Side-chain replacements in a minibinder against an Imm33-like protein

The target is a bacterial Imm33-like domain-containing protein, or possibly one domain of it: MENSPYKEIQMDVCHRFRAPYYDCGWNLKLGISRNVRTGLLPIRGVRTPPENGTSGWYIWAGEEMSQAEDFFVPLHTRHIPHWCKIVIPYLGLAPGWRFIVTPDYEDVWHKDNTEE

The starting design is a minibinder of 83 residues: NEKLPESRKEESKSQNRRYYIRLALNEIQRENPGMTAQKNPGYYDYVERKLLKIWEKDEGLRSAHPTFEEAFRALKRLVKEEQ

Structure prediction before any mutation:
């Protein structure tokens, strides 16, 4: 397991939301939509179980996760500061966790605490 | 071919239900900071009235929670989660 340069910030978020800390996969890949670069808000994330060199993260902006096959593109997690810095503190959440964030809004929860 | 939750629609829908009700609760809490269910016996009557006004005006909240009963139930769940 590789240390994240943001581990302390990520652990702080996990503690605030009473969530377990899980390594963010700094040298692994995640899925991210290009629309996070357009200024569209809110920014959303879902962490699935890691597979095949991925952290399990999927990150996008706005209300809808498009069904287009090319909506998510692979990105090494270490490149996130150049794409979407606002998500970095939340990348230490474990598989099963979600976030929604803007500069003025923050929500973090586990899939079992989602309605229905 | 990246693996995602099988139903992107259901994930988006689930997140939208949470997002809009949390936005509404945040708005209500800004009007009376520090007011909680534990300290205020009329808390749920108060937030119900405030939520109804928001629900009537906010298309996103109504789309995510098509009846006021569903919205209020979801708001109560969030209150219990955080308090």
């Amino acid at each position: 397991m590789e240390n994240s340069p943001y581990k302390e910030i990520q652990m702080d978020v996990c503690h605030r939301f009473r969530a377990p800390y899980y390594d963010c996969g700094w040298n692994l890949k995640l899925g991210i939509s290009r629309n996070v670069r357009t200024g569209l808000l809110p920014i959303r994330g879902v962490r699935t179980p890691p597979e095949n060199g991925t952290s399990g993260w999927y990150i996008w902006a706005g209300e809808e996760m498009s069904q287009a096959e090319d909506f998510f593109v692979p990105l090494h997690t270490r490149h996130i500061p150049h794409w979407c810095k606002i998500v970095i503190p939340y990348l230490g959440l474990a598989p099963g966790w979600r976030f929604i964030v803007t500069p003025d809004y923050e929500d973090v929860w586990h899939k079992d605490n989602t309605e229905e | 071919n990246e693996k995602l939750p099988e139903s992107r629609k259901e994930e988006s829908k689930s997140q939208n239900r949470r997002y809009y009700i949390r936005l509404a609760l945040n708005e209500i809490q800004r009007e009376n900071p520090g007011m909680t269910a534990q300290k205020n016996p009329g808390y749920y009557d108060y937030v119900e009235r405030k939520l109804l006004k928001i629900w009537e005006k906010d298309e996103g909240l109504r789309s995510a929670h098509p009846t006021f009963e569903e919205a209020f139930r979801a708001l109560k769940r969030l209150v219990k989660e955080e308090q």

The site combines target strands, which present V46, Y58, W60, I100, Y105 and W109 among the charged R44, R98 and D107, with an acidic loop spanning E63 to F72 and a tail ending in E115 and E116. The binder meets it mainly through helix 1, with additions from its N-terminal loop and helix 4. All structures and outcomes here are computed rather than measured, so every effect on binding is a prediction. Each step modifies the running best, and only an improvement is carried forward.

The first step changes Q to E at position 15 and R to K at position 18, both in helix 1. Q15 lies against target W60, I100 and W109, while R18 rests on target W109 and forms a salt bridge with D107. The pair underperforms severely in silico, and the binder cannot be placed reliably. Burying a carboxylate among nonpolar groups may be costly, as may losing the flat guanidinium, but the effects are not separated.

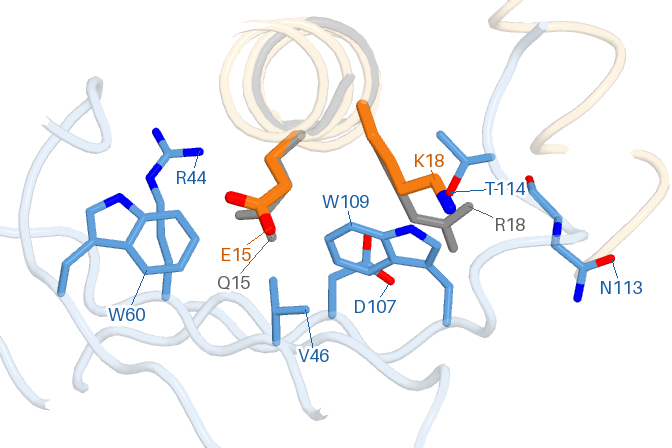
Q to E at 15 and R to K at 18, laid onto the earlier pose near target W60, D107 and W109, with old side chains gray, new ones orange and target residues blue. In every panel, a dashed line is a polar contact in that particular model; the discussion ignores those that don't recur across predictions.

Step 2 changes E to L at position 2, in the N-terminal loop, where the glutamate has no lasting partner. The variant comes out ahead in the prediction and becomes the running best. L2 settles against target Y58, V73 and P74, probably extending the interface by covering nonpolar surface, although binder R17 loses its salt bridge to target E115.

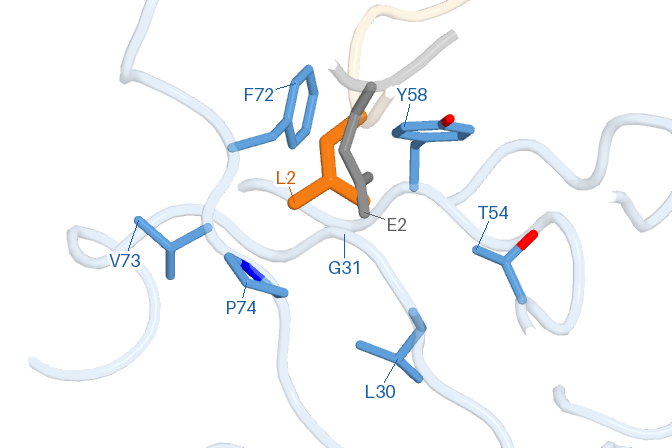
E to L at position 2, with target residues including Y58, V73 and P74.

Step 3 changes Y to I at position 19, whose ring reaches from helix 1 to target P42, I100 and Y105. This replacement is expected to hurt. Isoleucine retains I100 and Y105 but misses P42, and binder N16 and Y20 lose hydrogen bonds to target E63. The shorter, branched side chain seems to fill the space less well and unsettle its neighbours.

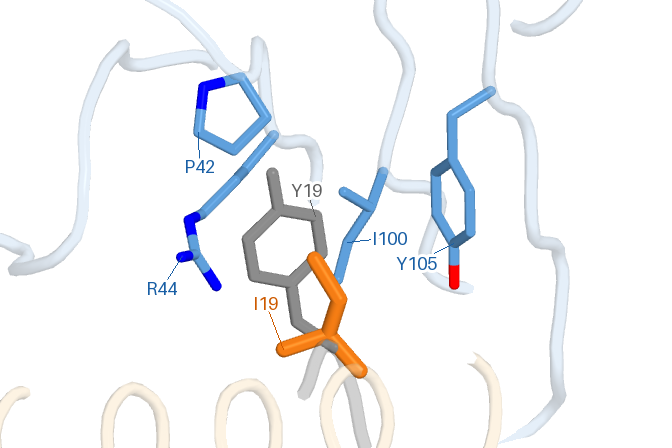
Y to I at position 19, beside target P42, I100 and Y105.

Step 4 combines K to T at position 3 with G to K at position 60. In the loop, K3 pairs with target E69 and hydrogen bonds through its backbone to Y58; G60, in helix 3, has no regular contact. The combination outperforms the running best in silico, and both replacements are kept. T3 preserves the backbone bond without the salt bridge, K60 forms a salt bridge with target E63, and binder L2 and P5 gain contact with target L30 and Y58, respectively. Either the new charge pair or a better seated loop could be responsible.

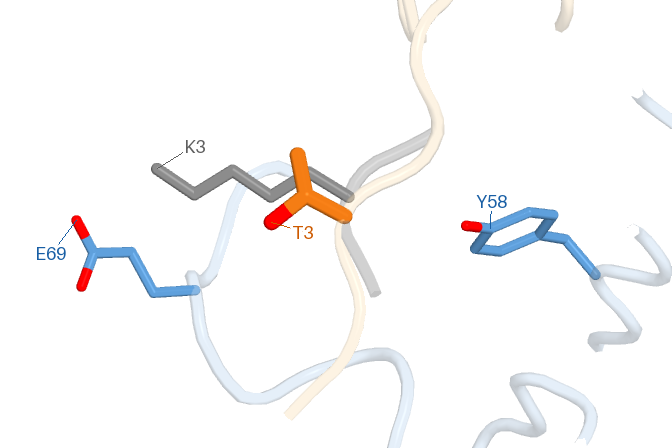
K to T at position 3, with target Y58 and E69.

Step 5 changes S to K at position 63, a helix 3 residue that does not engage the target. The prediction is essentially unchanged. Lysine finds no partner either, which suggests that extra positive charge does little without an acid in reach.

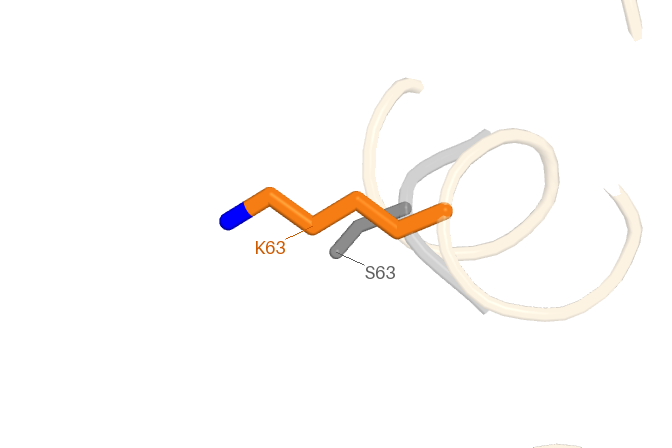
S to K at position 63, with no target residue near enough to draw.

Step 6 changes S to K at position 12 and R to L at position 18. From helix 1, S12 hydrogen bonds to the backbone of target M65, and R18 engages target D107 and W109. The variant comes out far behind in the prediction. The binder shifts: K12 pairs with target E64, L18 only grazes target Y105, and binder R17 takes over D107 and W109, while binder R8 loses its hold on target M65 and S66. The substitute contacts apparently cannot repay those lost, though neither replacement can be blamed alone.

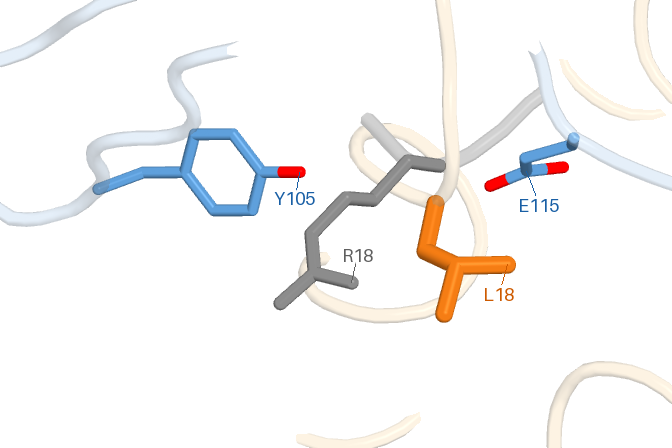
R to L at position 18 near target Y105 and E115, with the old binder laid onto the new pose.

Step 7 changes R to K at position 8. This helix 1 arginine lies along target M65, Q67 and F72 and hydrogen bonds to the backbone of S66 and A68. The two designs are about level in silico, so R8 stays. Lysine reproduces these contacts, implying that a long chain with a positive, hydrogen-donating tip is sufficient here.

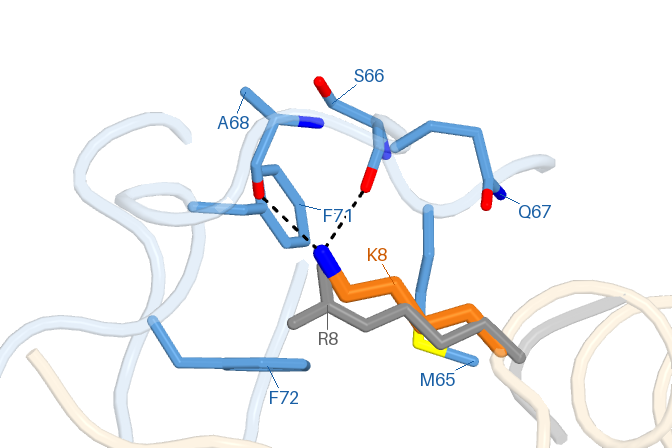
R to K at position 8, beside target M65, S66, Q67, A68 and F72.

Step 8 changes R to K at position 77 in helix 4, where arginine touches target E115 and E116 and bonds to the E115 backbone. The replacement is expected neither to help nor to hurt. K77 keeps only the packing against E115, so the other contacts with the tail probably contribute little.

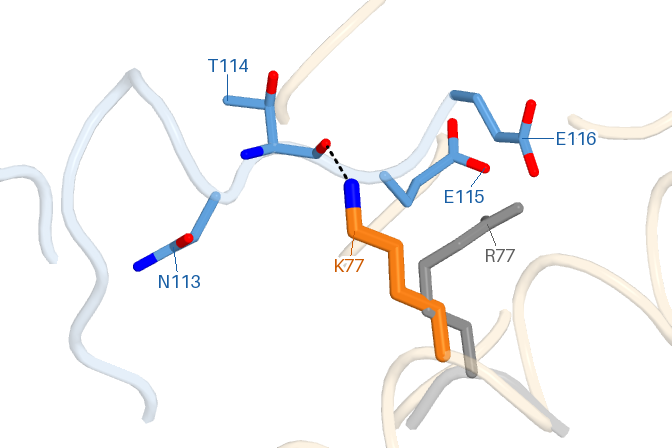
R to K at position 77, with target residues N113 to E116.

Step 9 changes R to E at position 18, replacing the side chain that covers target W109 and pairs with D107. In silico the variant underperforms by a wide margin, and no dependable binding arrangement emerges. Repulsion from D107 is a likely cause. The variants carrying lysine or leucine here are consistent with a particular need for arginine, but each included another replacement.

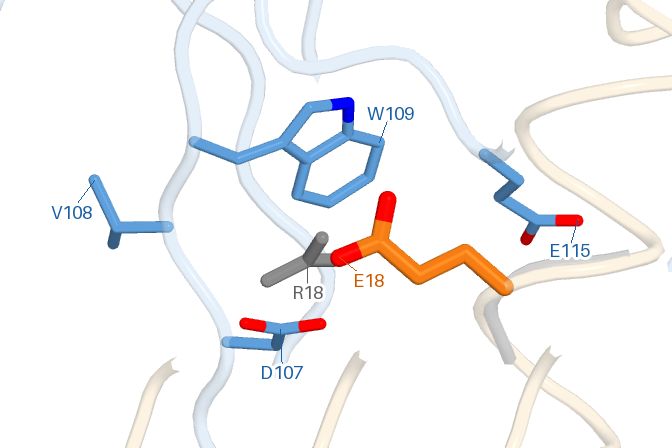
R to E at position 18, laid onto the earlier pose beside target D107 and W109.

Step 10 changes R to Q at position 17, a helix 1 residue that only brushes target E115. The predicted result is about the same. Glutamine has no persistent contact, and binder Q15 loses a hydrogen bond to target R44 while binder R18 and R22 pack less against target D107. The charge at 17 appears dispensable, presumably because it sits at the rim of the site.

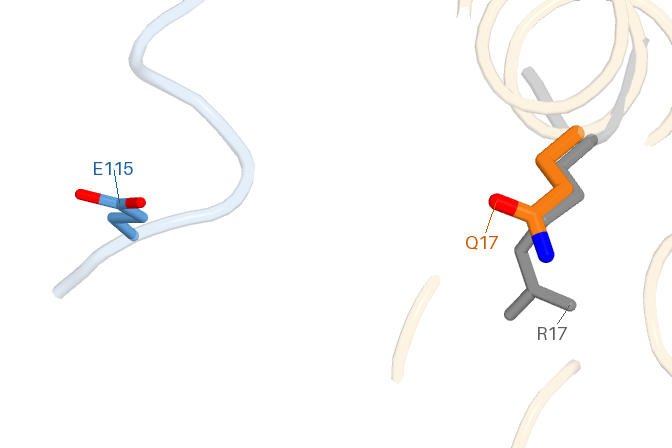
R to Q at position 17, with target E115.

Step 11 changes R to Q at position 8 and S to A at position 12. Both original residues bond to the target loop's backbone, R8 at S66 and A68, and S12 at M65. Together the replacements are expected to hurt. Q8 turns to target R98, A12 merely rests against M65, and binder E6 and E11 lose contact with target R98 and M65, respectively. A looser grip on the loop is a plausible reason, with each replacement's share unknown.

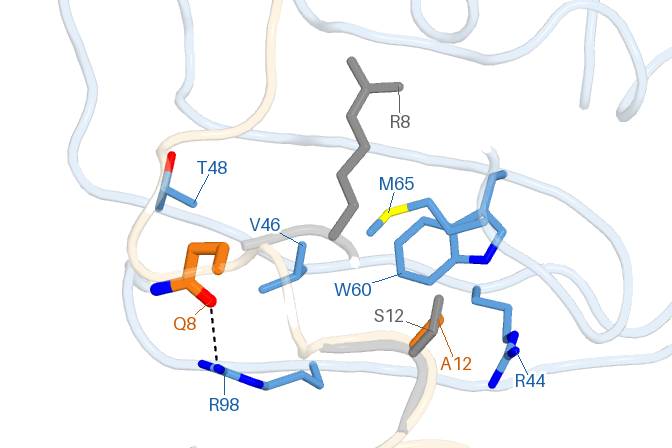
R to Q at 8 and S to A at 12 near target M65 and R98, with the old binder laid onto the new pose.

Step 12 changes N to R at position 16, where the helix 1 amide hydrogen bonds to target R44 and the backbone of E63. The prediction puts this variant far behind, with no trustworthy placement on the target. Arginine is probably too long for the space and would bring a positive charge up against R44.

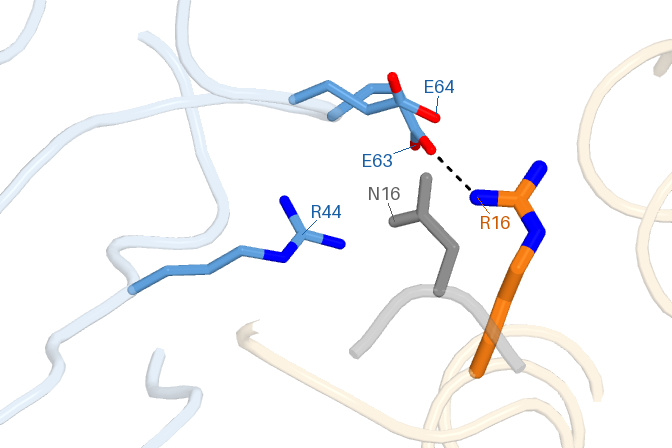
N to R at position 16, with target R44, E63 and E64.

Step 13 pairs T to S at position 3 with S to A at position 12. The T3 backbone bonds to target Y58, and S12 to the backbone of target M65. The variant underperforms in silico. Both hydrogen bonds give way to glancing contacts, and binder L2 leaves target L30. Alanine at 12 is shared with step 11, which hints that the hydroxyl matters without isolating it.

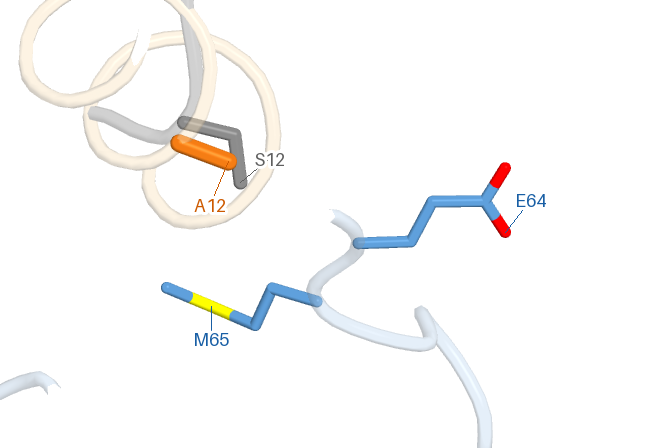
S to A at position 12, beside target E64 and M65.

Step 14 changes N to S at position 26, further along helix 1 and in faint contact with target Y105. The replacement is expected to hurt. Serine makes no lasting contact, binder R22 gains a hydrogen bond to Y105, and binder R77 stops resting on target E115. These small shifts do not clearly explain the result.

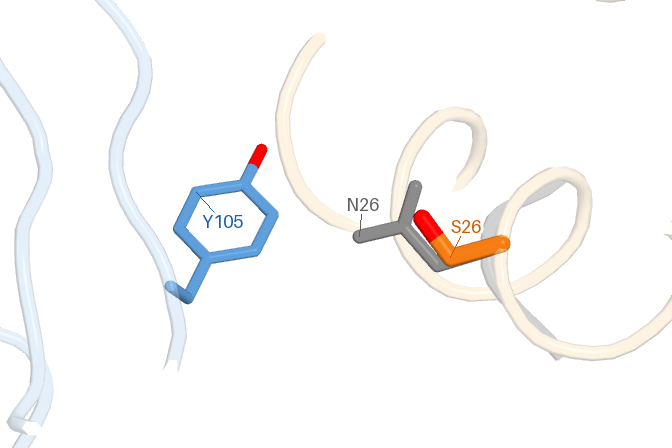
N to S at position 26, with target Y105.

Step 15 changes P to S at position 5, a loop residue lying against target T48 and Y58. Neither design clearly leads in the prediction, and proline is retained. S5 hydrogen bonds to target Q67, while binder L2 moves from target L30, G31 and P74 to V46, Y58 and M65. The loop seems able to trade one nonpolar patch for another.

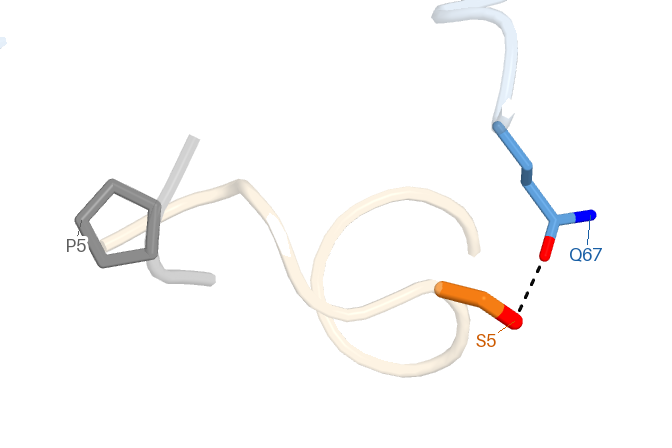
P to S at position 5 near target Q67, with the old binder laid onto the new pose.

Step 16 changes Y to E at position 19, removing the ring that sits among target P42, I100 and Y105. This is expected to hurt greatly, and the modelled complex becomes uncertain. Taken with isoleucine, the result suggests that a smaller nonpolar group partly satisfies this patch, whereas a carboxylate suits it very poorly.

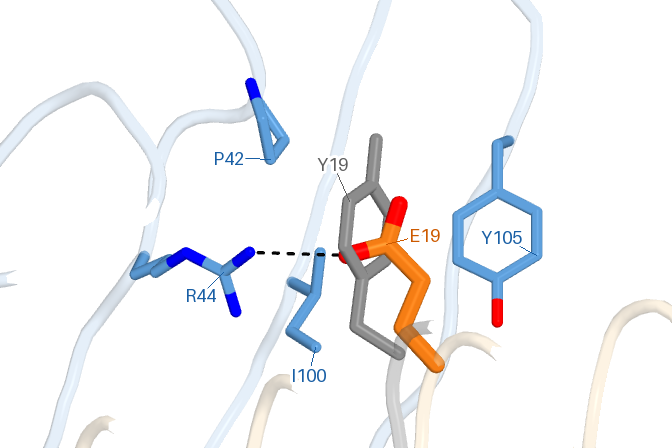
Y to E at position 19, with target P42, R44, I100 and Y105.

Step 17 changes H to R at position 65, in the loop after helix 3, where histidine just reaches target E115. The variant falls far behind in the prediction. R65 finds no stable partner, binder K60 loses its salt bridge to target E63 as binder L61 moves against that residue, and binder R77 loses its packing with E115. An indirect disturbance of helices 3 and 4 is possible, but the contacts hardly account for so large an effect.

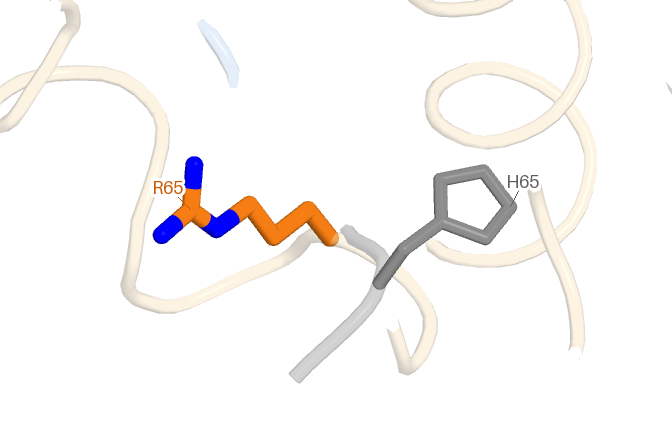
H to R at position 65, with the old binder laid onto the new pose and no target residue close enough to draw.

Step 18 changes A to Y at position 64 in helix 3, where alanine has no consistent contact with the target. The variant outperforms the running best in silico and takes its place. Y64 only skims target E63 and E64, and binder K60 no longer lies against E63. The ring may shape the edge of the interface or support the binder's fold, but such light contacts leave the gain unexplained.

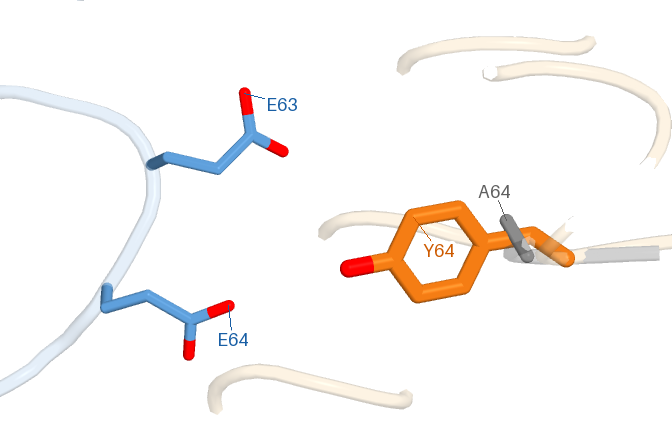
A to Y at position 64, beside target E63 and E64.

The best design overall comes from step 18 and is far ahead of the start in the prediction. It carries E to L at position 2, K to T at position 3, G to K at position 60 and A to Y at position 64.

Its sequence is: NLTLPESRKEESKSQNRRYYIRLALNEIQRENPGMTAQKNPGYYDYVERKLLKIWEKDEKLRSYHPTFEEAFRALKRLVKEEQ

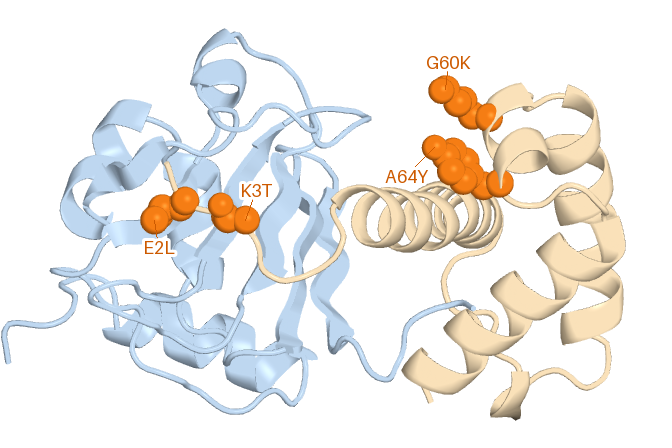
The whole final complex, with the target pale blue, the binder pale orange and side chains that differ from the start as orange spheres.

For this target, the predictions favor an interface carried by binder helix 1. They prefer arginine at 18 against target D107 and W109, a large aromatic at 19 over target P42, I100 and Y105, and a compact neutral amide at 16 between target R44 and E63. Position 8 accepts arginine or lysine for holding the target loop's backbone. Glutamine at 15 and serine at 12 also appear preferred, although that evidence comes only from paired replacements.

Around this core, the predictions favor a nonpolar residue at binder position 2, threonine at 3 together with lysine at 60, and tyrosine at 64. Binder N26 and H65 are best retained despite their faint contacts, while positions 5, 17, 63 and 77 tolerate the replacements tried. What the predictions most clearly advise against is an acid at 18 or 19, or arginine at 16 or 65: even on so acidic a target, added positive charge is not expected to help unless it has both room and a partner.